# Mutating a nanobody against a MazG-like protein

The target is an NTP pyrophosphohydrolase MazG-like domain-containing protein from a Pseudobdellovibrionaceae bacterium.

Target sequence: MELKELTDKIAGICDTYVEKYEISKSQDWMLLKIQEELGELNSAYLKLTSRGRIGKATPAELEKNLQEEIADVLCFVLLFARERGIDPEEAIKNKWYKYFEIEKGNV

Starting nanobody, numbered sequentially along the chain: QVQLVESGGGLVQPGGSLRLSCAASGSNFEFISYGWYRQAPGKQRELVAHIGLTGSADYADSVKGRFTISRDNAKNTVYLQMNSLKPEDTAVYYCNEQLSLSAFRDSSGRGGYDSWGQGTQVTVSS

Predicted starting complex, target first:
């Protein structure tokens, strides 16, 4: 599945929740959601590494929770990029790969 | 406001088959999960089958291998194919829309989302 196709499906899911839950989205709502989900990811990692309360959770449940929080963070980052008209694959190529070609050209 | 309308119930002999339909009138059908529940007289409502956005299905143990849940996104309709019906399958069958992503739980302006149909009677009797 192409990343753009995945992002469009995620946007459909998000739009459904916004509509059905009657969420009043502000201009910065996506950034606030990204920060919220990063906090949840950090908490999941602290629990997995025995630095937080885990209650009755099994090791397998802690690993699953970490995977789920990673998915949540990624989804809101992709949605923010989409709202800004940013293609994340192109942004990554231009930032992380392009420095090799720029340095080659300085010869 | 979403309405869910069940149809296809009726009286059938043991070993027979029925196909239930649930028509959803709202938008966003393809992004919503659906379930079939049933309630027999004097009993609690119980989950029968659930279908996710990708068509993945889960079933109660009592109906596995006999019932098949499916969805048609073009028609905004969920189906329950019921084969090899038994008298204990006699109940009112309800369709339900489900939104359960925890990432949105605290963002609700109304405290949640719950939508049920009115139900359709299935009676399995000689």
């Amino acid at each position: 599945m192409e990343l753009k196709e995945l992002t469009d499906k995620i946007a459909g899911i998000c739009d459904t929740y916004v509509e059905k839950y009657e969420i009043s989205k502000s201009q910065d709502w996506m950034l606030l959601k990204i920060q919220e989900e990063l906090g949840e990811l950090n908490s999941a990692y602290l629990k997995l590494t025995s630095r937080g309360r885990i209650g009755k959770a099994t090791p397998a449940e802690l690993e699953k929770n970490l995977q789920e929080e990673i998915a949540d963070v990624l989804c809101f980052v992709l949605l923010f990029a989409r709202e800004r008209g940013i293609d994340p694959e192109e942004a990554i190529k231009n930032k992380w790969y392009k420095y090799f070609e720029i340095e080659k050209g300085n010869v | 406001q979403v309405q869910l309308v069940e149809s296809g119930g009726g009286l059938v002999q043991p070993g027979g088959s029925l196909r239930l339909s649930c028509a959803a009138s709202g938008s966003n059908f393809e992004f919503i999960s659906y379930g079939w529940y049933r309630q027999a007289p004097g009993k609690q409502r119980e989950l029968v089958a659930h279908i996710g956005l990708t068509g993945s299905a889960d079933y109660a143990d009592s109906v596995k291998g006999r019932f098949t849940i499916s969805r048609d996104n073009a028609k905004n309709t969920v189906y329950l194919q019921m084969n090899s019906l038994k008298p204990e399958d006699t109940a009112v069958y309800y369709c339900n829309e489900q939104l359960s992503l925890s990432a949105f739980r605290d963002s609700s302006g109304r405290g949640g989302y719950d939508s049920w149909g009115q139900g359709t009677q299935v009676t399995v009797s000689s």

All structures and effects on binding here are computed, not measured, and may be mistaken.

## CDR1 and the CDR3 loop

Trial 1 gives the nanobody tyrosine in place of Phe31, arginine in place of Ser100 and proline in place of Gly112, which is predicted to strengthen binding. In CDR1, Tyr31 keeps the ring's contacts with target Gly12, Ile13 and Thr16 and also reaches Lys9. In CDR3, Arg100 retains a backbone hydrogen bond to target Tyr17, and Pro112, like the glycine, only grazes Tyr21. Binder Glu97 gains a salt bridge to target Lys20, while binder Leu99 loses hold of target Tyr21. No single mutation can be credited, and all three enter the parent sequence, the best design so far.

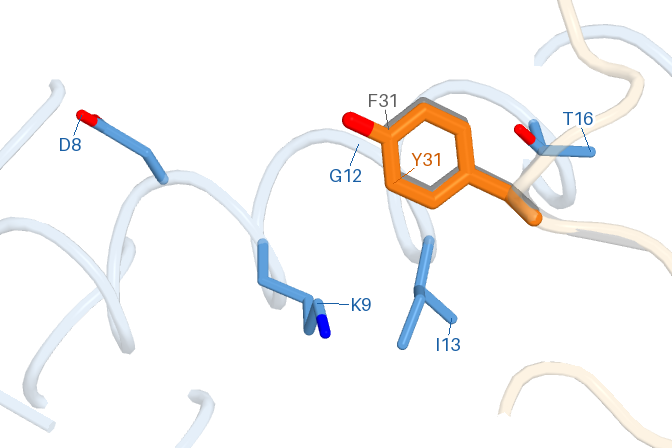
Tyrosine in place of Phe31 beside target Lys9, Gly12, Ile13 and Thr16, with the old side chain gray, the new one orange and target residues blue. Here and below, any dashes link polar atoms that lie close in one sampled model; the description keeps to bonds found in a majority of the models.

Trial 2 has glutamate in place of Ser107 and lysine in place of Gly111, and predicted binding is essentially unchanged. The serine's hydrogen bond to target Glu36 gives way to glancing contacts with Ile23, Trp29 and Lys33. A backbone hydrogen bond to target Tyr21 disappears at binder position 111 but returns at Leu99, and the Glu97 salt bridge opens. Neither mutation is kept.

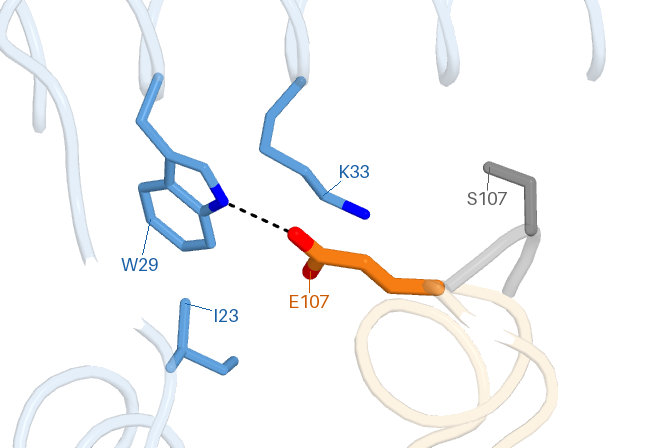
Glutamate in place of Ser107, near target Ile23, Trp29 and Lys33.

Trial 3 combines glutamate in place of Ser107, alanine in place of Ser108 and glycine in place of Arg110, giving a better predicted binder. Glu107 now settles against target Ile23, Trp29 and Lys33, forming a salt bridge with the lysine despite the like charge of nearby Glu36. Ala108 and binder Leu99 lie against target Tyr21, which position 110 releases. The same glutamate made only light contact in trial 2, so its fit probably depends on its loop neighbors. This becomes the parent sequence.

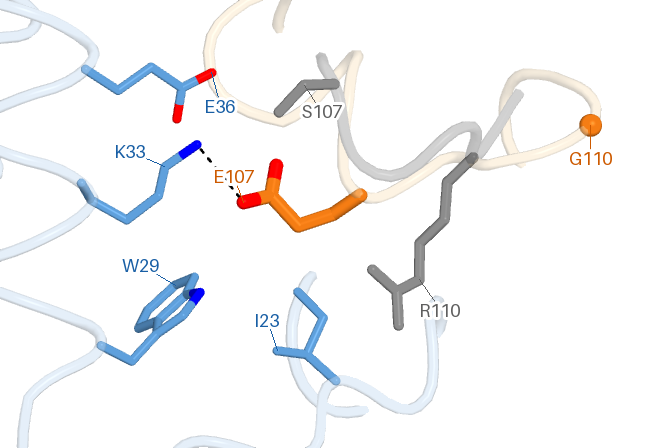
Glutamate in place of Ser107 and glycine in place of Arg110, with target Ile23, Trp29, Lys33 and Glu36.

## The target helix from Lys9 to Tyr21 and its surroundings

Trial 4 uses valine in place of Tyr31, arginine in place of Leu99 and valine in place of Phe104. The variant is far less likely to bind, by the model, and has no reliable placement on the target. In the parent sequence, Leu99 covers target Thr16, Tyr17, Lys20 and Tyr21, while Phe104 nestles among Cys14, Tyr17, Tyr21, Trp29 and Phe76. Valine probably underfills that aromatic pocket, and arginine would bring positive charge close to Lys20.

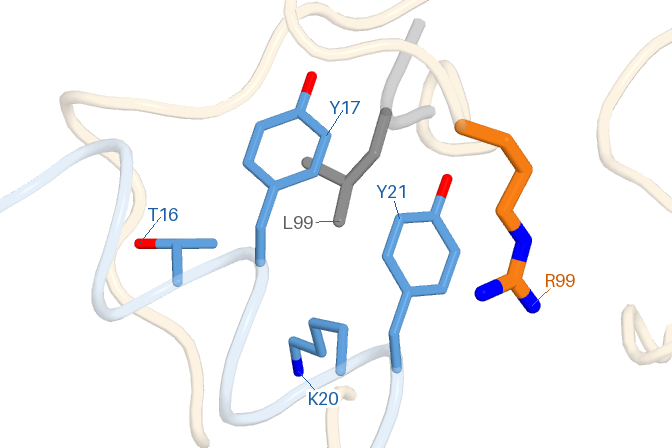
Arginine in place of Leu99, overlaid on the parent complex at target Thr16, Tyr17, Lys20 and Tyr21.

In trial 5, threonine in place of Ile32 and serine in place of Arg100 are predicted to weaken binding sharply. The smaller, more polar Thr32 scarcely reaches target Thr16, where isoleucine rested. Ser100 keeps the backbone bond to target Tyr17, but binder Tyr113 loses its contact and backbone hydrogen bond with target Tyr21. Either mutation could be responsible.

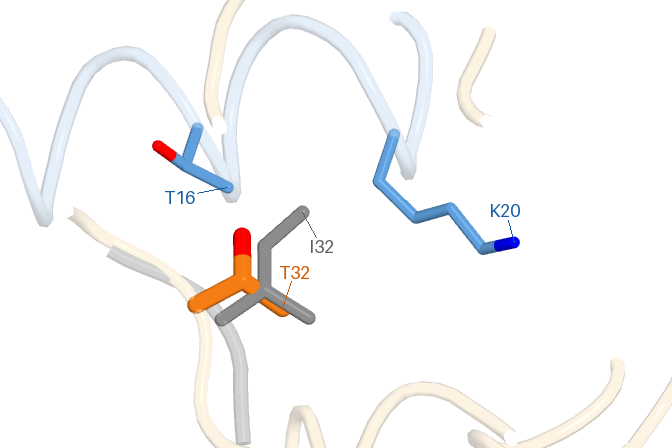
Threonine in place of Ile32, near target Thr16 and Lys20.

Trial 6, with phenylalanine in place of Tyr31 and methionine in place of Ile32, yields a much poorer predicted binder. Phe31 touches the same target residues as the tyrosine, whereas Met32 only brushes Thr16. Together with trial 5, this suggests that isoleucine's branched, nonpolar shape suits the spot, though neither trial changes it alone.

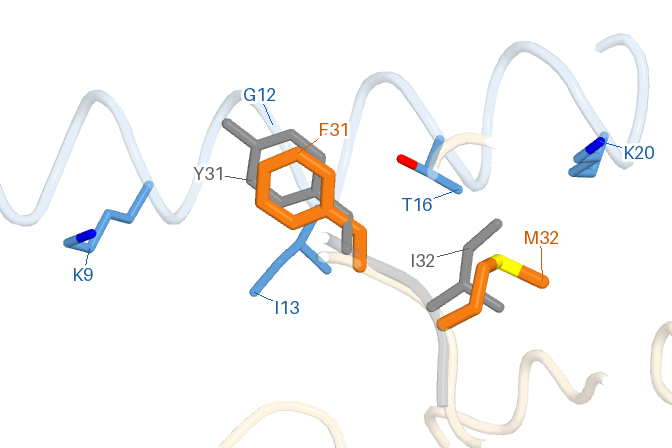
Phenylalanine in place of Tyr31 and methionine in place of Ile32, along target Gly12, Ile13 and Thr16.

Trial 7 brings phenylalanine in place of Tyr31, proline in place of Leu101 and threonine in place of Glu107. Binding becomes far less likely, by the model, which finds no convincing complex. Leu101 meets target Tyr17 through both close contact and a backbone hydrogen bond, and proline, lacking an amide hydrogen, could disrupt that arrangement. Threonine also cannot supply the salt bridge to target Lys33.

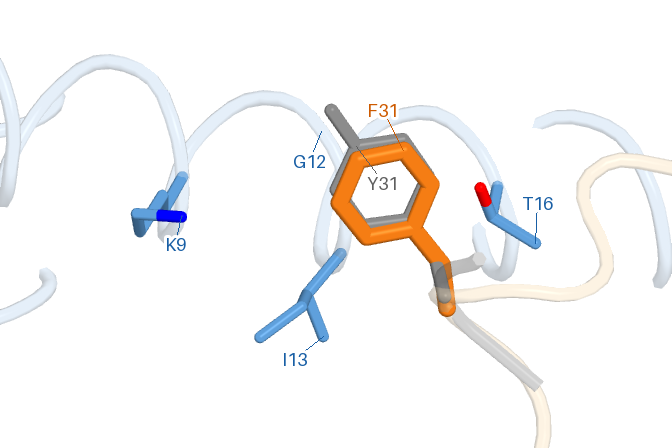
Phenylalanine in place of Tyr31, beside target Lys9, Gly12, Ile13 and Thr16.

With leucine in place of Ala103 and glutamine in place of Tyr113, trial 8 is a far poorer predicted binder, and its position on the target is uncertain. Ala103 sits against target Phe76 with its backbone bonded to Lys33, perhaps leaving too little room for leucine. Glutamine gives up the ring that lies across target Lys20 and Tyr21.

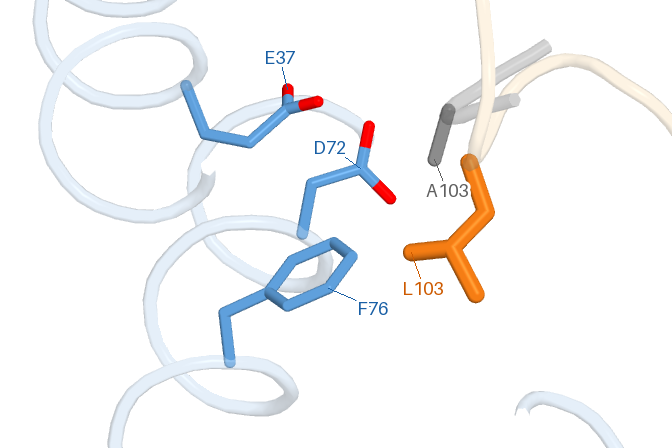
Leucine in place of Ala103, near target Glu37, Asp72 and Phe76.

Trial 9 puts phenylalanine in place of both Tyr31 and CDR2's Leu53, and histidine in place of Arg100, which is predicted to weaken binding greatly. Yet Phe31 keeps its partners, Phe53 still meets target Ile13, His100 retains the backbone bond to Tyr17, and binder Ser27 gains a hydrogen bond to target Glu19. The contacts do not explain the drop.

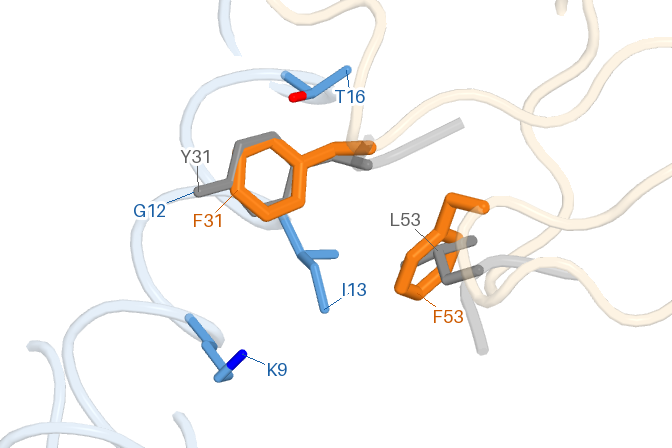
Phenylalanine in place of Tyr31 and Leu53, with target Gly12, Ile13 and Thr16.

Trial 10 takes phenylalanine in place of Leu99, methionine in place of Leu101 and tyrosine in place of Ala108. It is much less likely to bind, by the model, and no dependable structure emerges. The original residues all sit against target Tyr17 or Tyr21, so the added rings may crowd a surface that aliphatic side chains already fit.

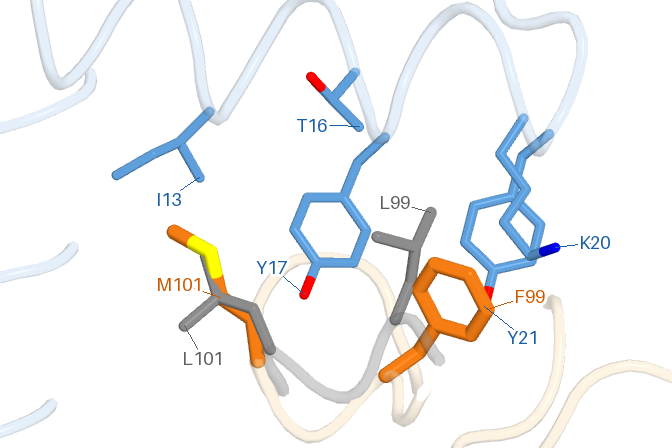
Phenylalanine in place of Leu99 and methionine in place of Leu101, around target Tyr17, Lys20 and Tyr21.

A much poorer predicted binder comes from trial 11, which has glutamine in place of Tyr31, glycine in place of Arg100 and glutamine in place of Glu107. With no trustworthy complex, I can only infer the cost: the ring against the target helix is gone, glycine may loosen CDR3, and Gln107 lacks the charge that pairs with target Lys33.

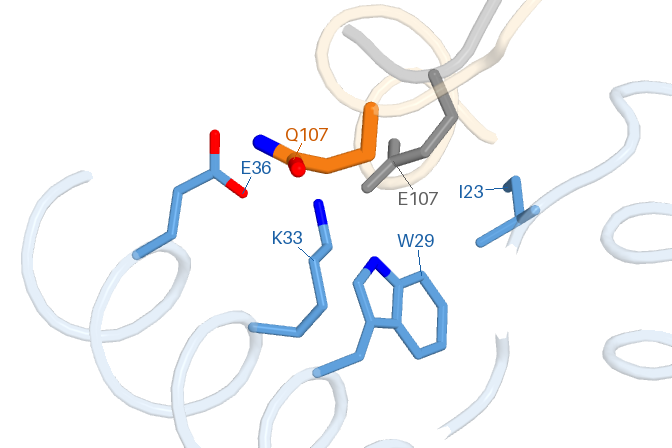
Glutamine in place of Glu107, near target Ile23, Trp29, Lys33 and Glu36.

Trial 12 introduces isoleucine in place of Tyr31 and arginine in place of both Leu99 and Tyr113. These are predicted to weaken binding severely, and the nanobody cannot be placed with confidence. Both arginines replace residues lying against target Lys20, so repulsion is plausible. Isoleucine may also cover target Gly12 less well than a flat ring. The parent sequence is still that of trial 3.

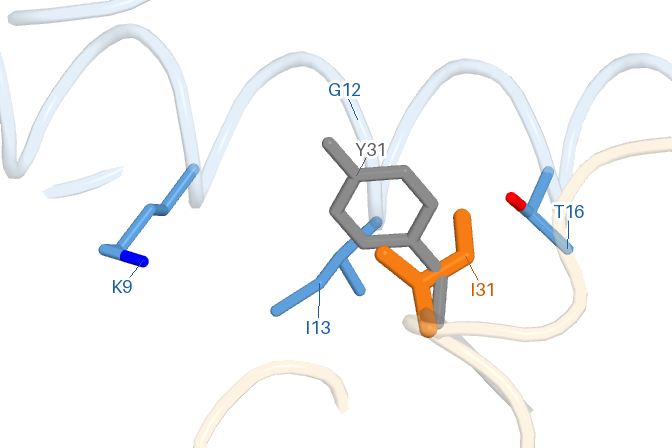
Isoleucine in place of Tyr31, overlaid on the parent complex at target Gly12, Ile13 and Thr16.

## CDR3 across the target's polar and aromatic residues

Trial 13 has arginine in place of Asp106 and lysine in place of Gly111, and is more likely to bind, by the model. Asp106 held a negative charge near target Glu36, whereas Arg106 lies against that glutamate and forms a salt bridge. Binder Glu107 also gains a hydrogen bond to target Trp29. Lys111, like the glycine, only skims target Tyr21, so the charge reversal is the likelier cause, though it is not tested alone. Both mutations join the parent sequence.

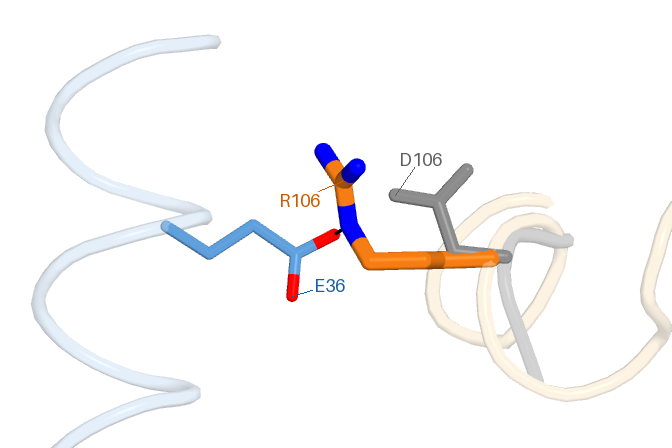
Arginine in place of Asp106, beside target Glu36.

In trial 14, arginine in place of Leu101 and valine in place of Ala108 make a far poorer predicted binder, with no credible arrangement on the target. Arginine puts a charge where leucine rested on target Tyr17, and branched valine may fit less well than alanine beside Tyr21.

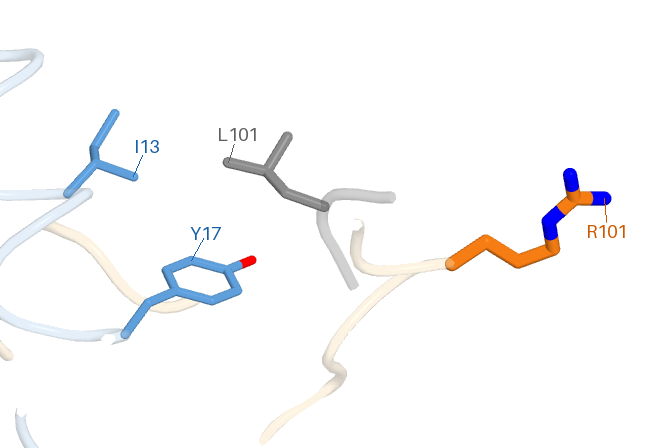
Arginine in place of Leu101, overlaid on the parent complex at target Ile13 and Tyr17.

Trial 15 pairs serine in place of Ala108 with arginine in place of Tyr113, and this is predicted to weaken binding markedly. Neither new residue stays in contact with the target, so Tyr21 loses both partners and Lys20 loses the tyrosine ring. Binder Leu99 also leaves target Thr16, and Glu107 drops its bond to Trp29, suggesting a wider shift of the loop.

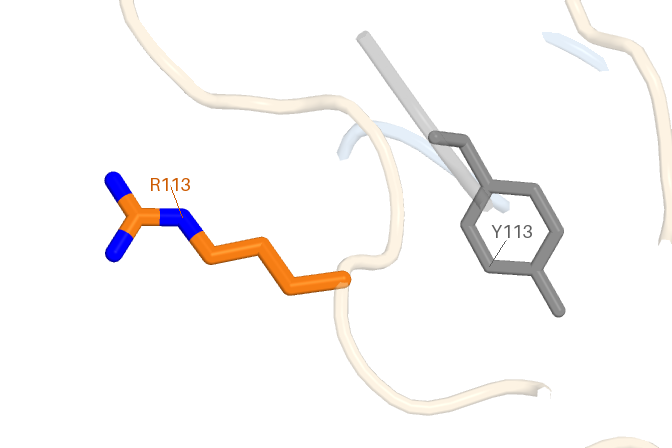
Arginine in place of Tyr113, with no target residue near enough to be drawn.

Trial 16 carries tyrosine in place of Glu107, valine in place of Ala108 and isoleucine in place of Tyr113, and is far less likely to bind, by the model. Tyr107 still meets target Ile23, Trp29 and Lys33, but cannot make the salt bridge. Val108 and Ile113 both come away from the target, so being nonpolar does not seem enough to hold Tyr21.

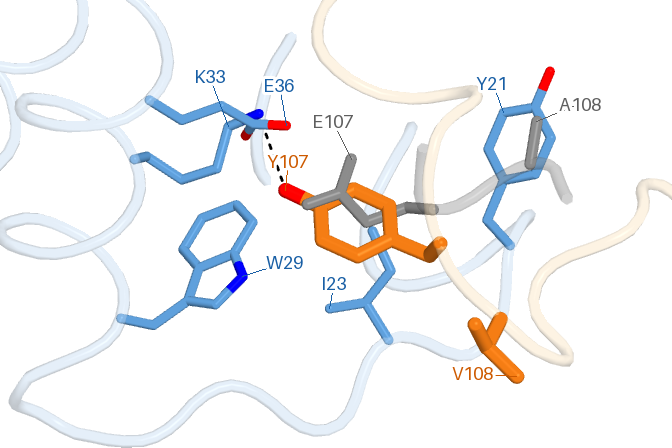
Tyrosine in place of Glu107 and valine in place of Ala108, with target Tyr21, Ile23, Trp29 and Lys33.

Trial 17, with proline in place of Ala103 and leucine in place of Tyr113, is a poorer predicted binder. Pro103 keeps alanine's contacts and adds target Glu37 and Asp72, while binder Arg106 gains a salt bridge to Glu37. However, Leu113 makes no lasting contact, and binder Leu99 slips off target Thr16 and Tyr21. Those losses apparently outweigh the gains.

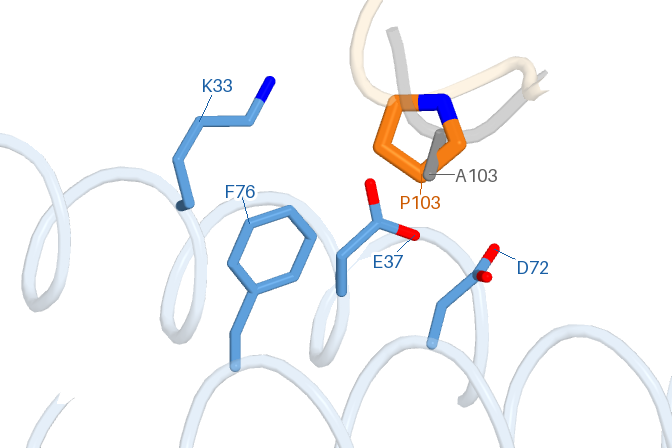
Proline in place of Ala103, among target Lys33, Glu37, Asp72 and Phe76.

Trial 18 sets valine in place of Tyr31, arginine in place of Phe104 and tyrosine in place of Lys111. The combination is predicted to weaken binding drastically and gives no reliable complex. Position 111 had little contact to lose, so I suspect the missing ring at 31 or the charge introduced into the target's aromatic pocket.

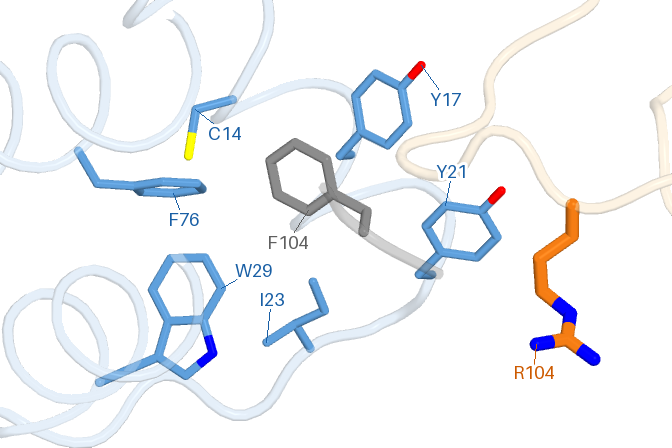
Arginine in place of Phe104, overlaid on the parent complex at target Cys14, Tyr17, Tyr21, Trp29 and Phe76.

Trial 19 has aspartate in place of Arg106, serine in place of Glu107 and glycine in place of Ala108, leaving a much poorer predicted binder. The salt bridges to target Glu36 and Lys33 both vanish, although Ser107 hydrogen-bonds to the lysine. Gly108 leaves target Tyr21 and only grazes Ile23.

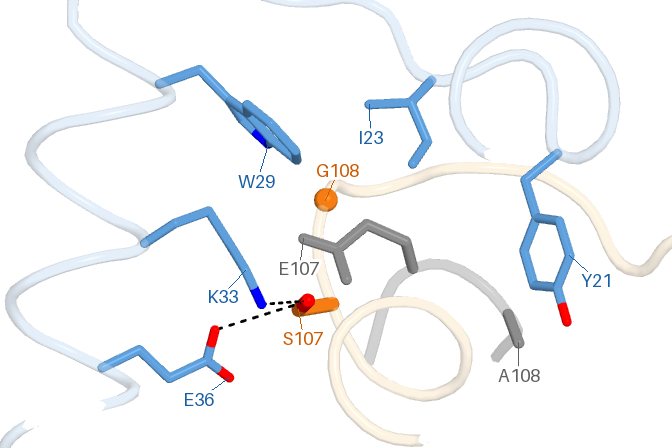
Serine in place of Glu107 and glycine in place of Ala108, near target Tyr21, Ile23 and Lys33.

## The whole interface

The best design comes from trial 13 and also carries the mutations of trials 1 and 3. It is a far better predicted binder than the start, with a confidently modelled interface.

Final sequence: QVQLVESGGGLVQPGGSLRLSCAASGSNFEYISYGWYRQAPGKQRELVAHIGLTGSADYADSVKGRFTISRDNAKNTVYLQMNSLKPEDTAVYYCNEQLRLSAFRREAGGKPYDSWGQGTQVTVSS

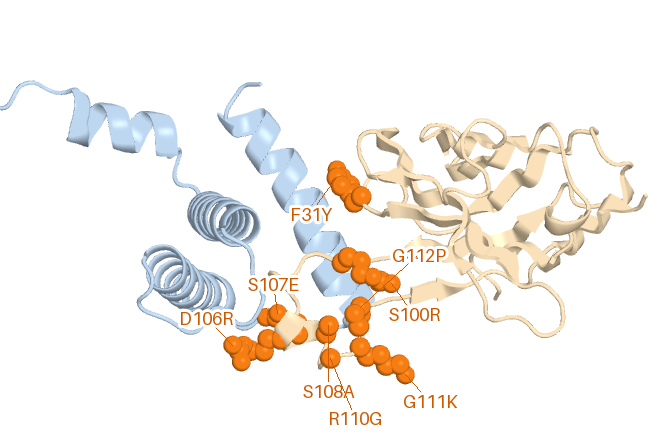
The final complex, with the target pale blue, the binder pale orange and side chains that differ from the start as orange spheres.

The predictions favor close nonpolar coverage of the target helix: binder Tyr31, Ile32 and Leu53 over target Gly12, Ile13 and Thr16, leucines at 99 and 101 against target Tyr17, and Phe104 in the aromatic pocket. They favor small alanines at 103 and 108, and tyrosine at 113 across target Lys20 and Tyr21. Around this core they favor complementary charges, with binder Glu97, Arg106 and Glu107 facing target Lys20, Glu36 and Lys33, respectively.

Mutations always came in groups, so each preference is an inference. Still, the predictions argue against removing the rings at binder positions 31, 104 and 113, putting arginine into the nonpolar contacts, enlarging Ala108, or giving up the salt bridges at 106 and 107.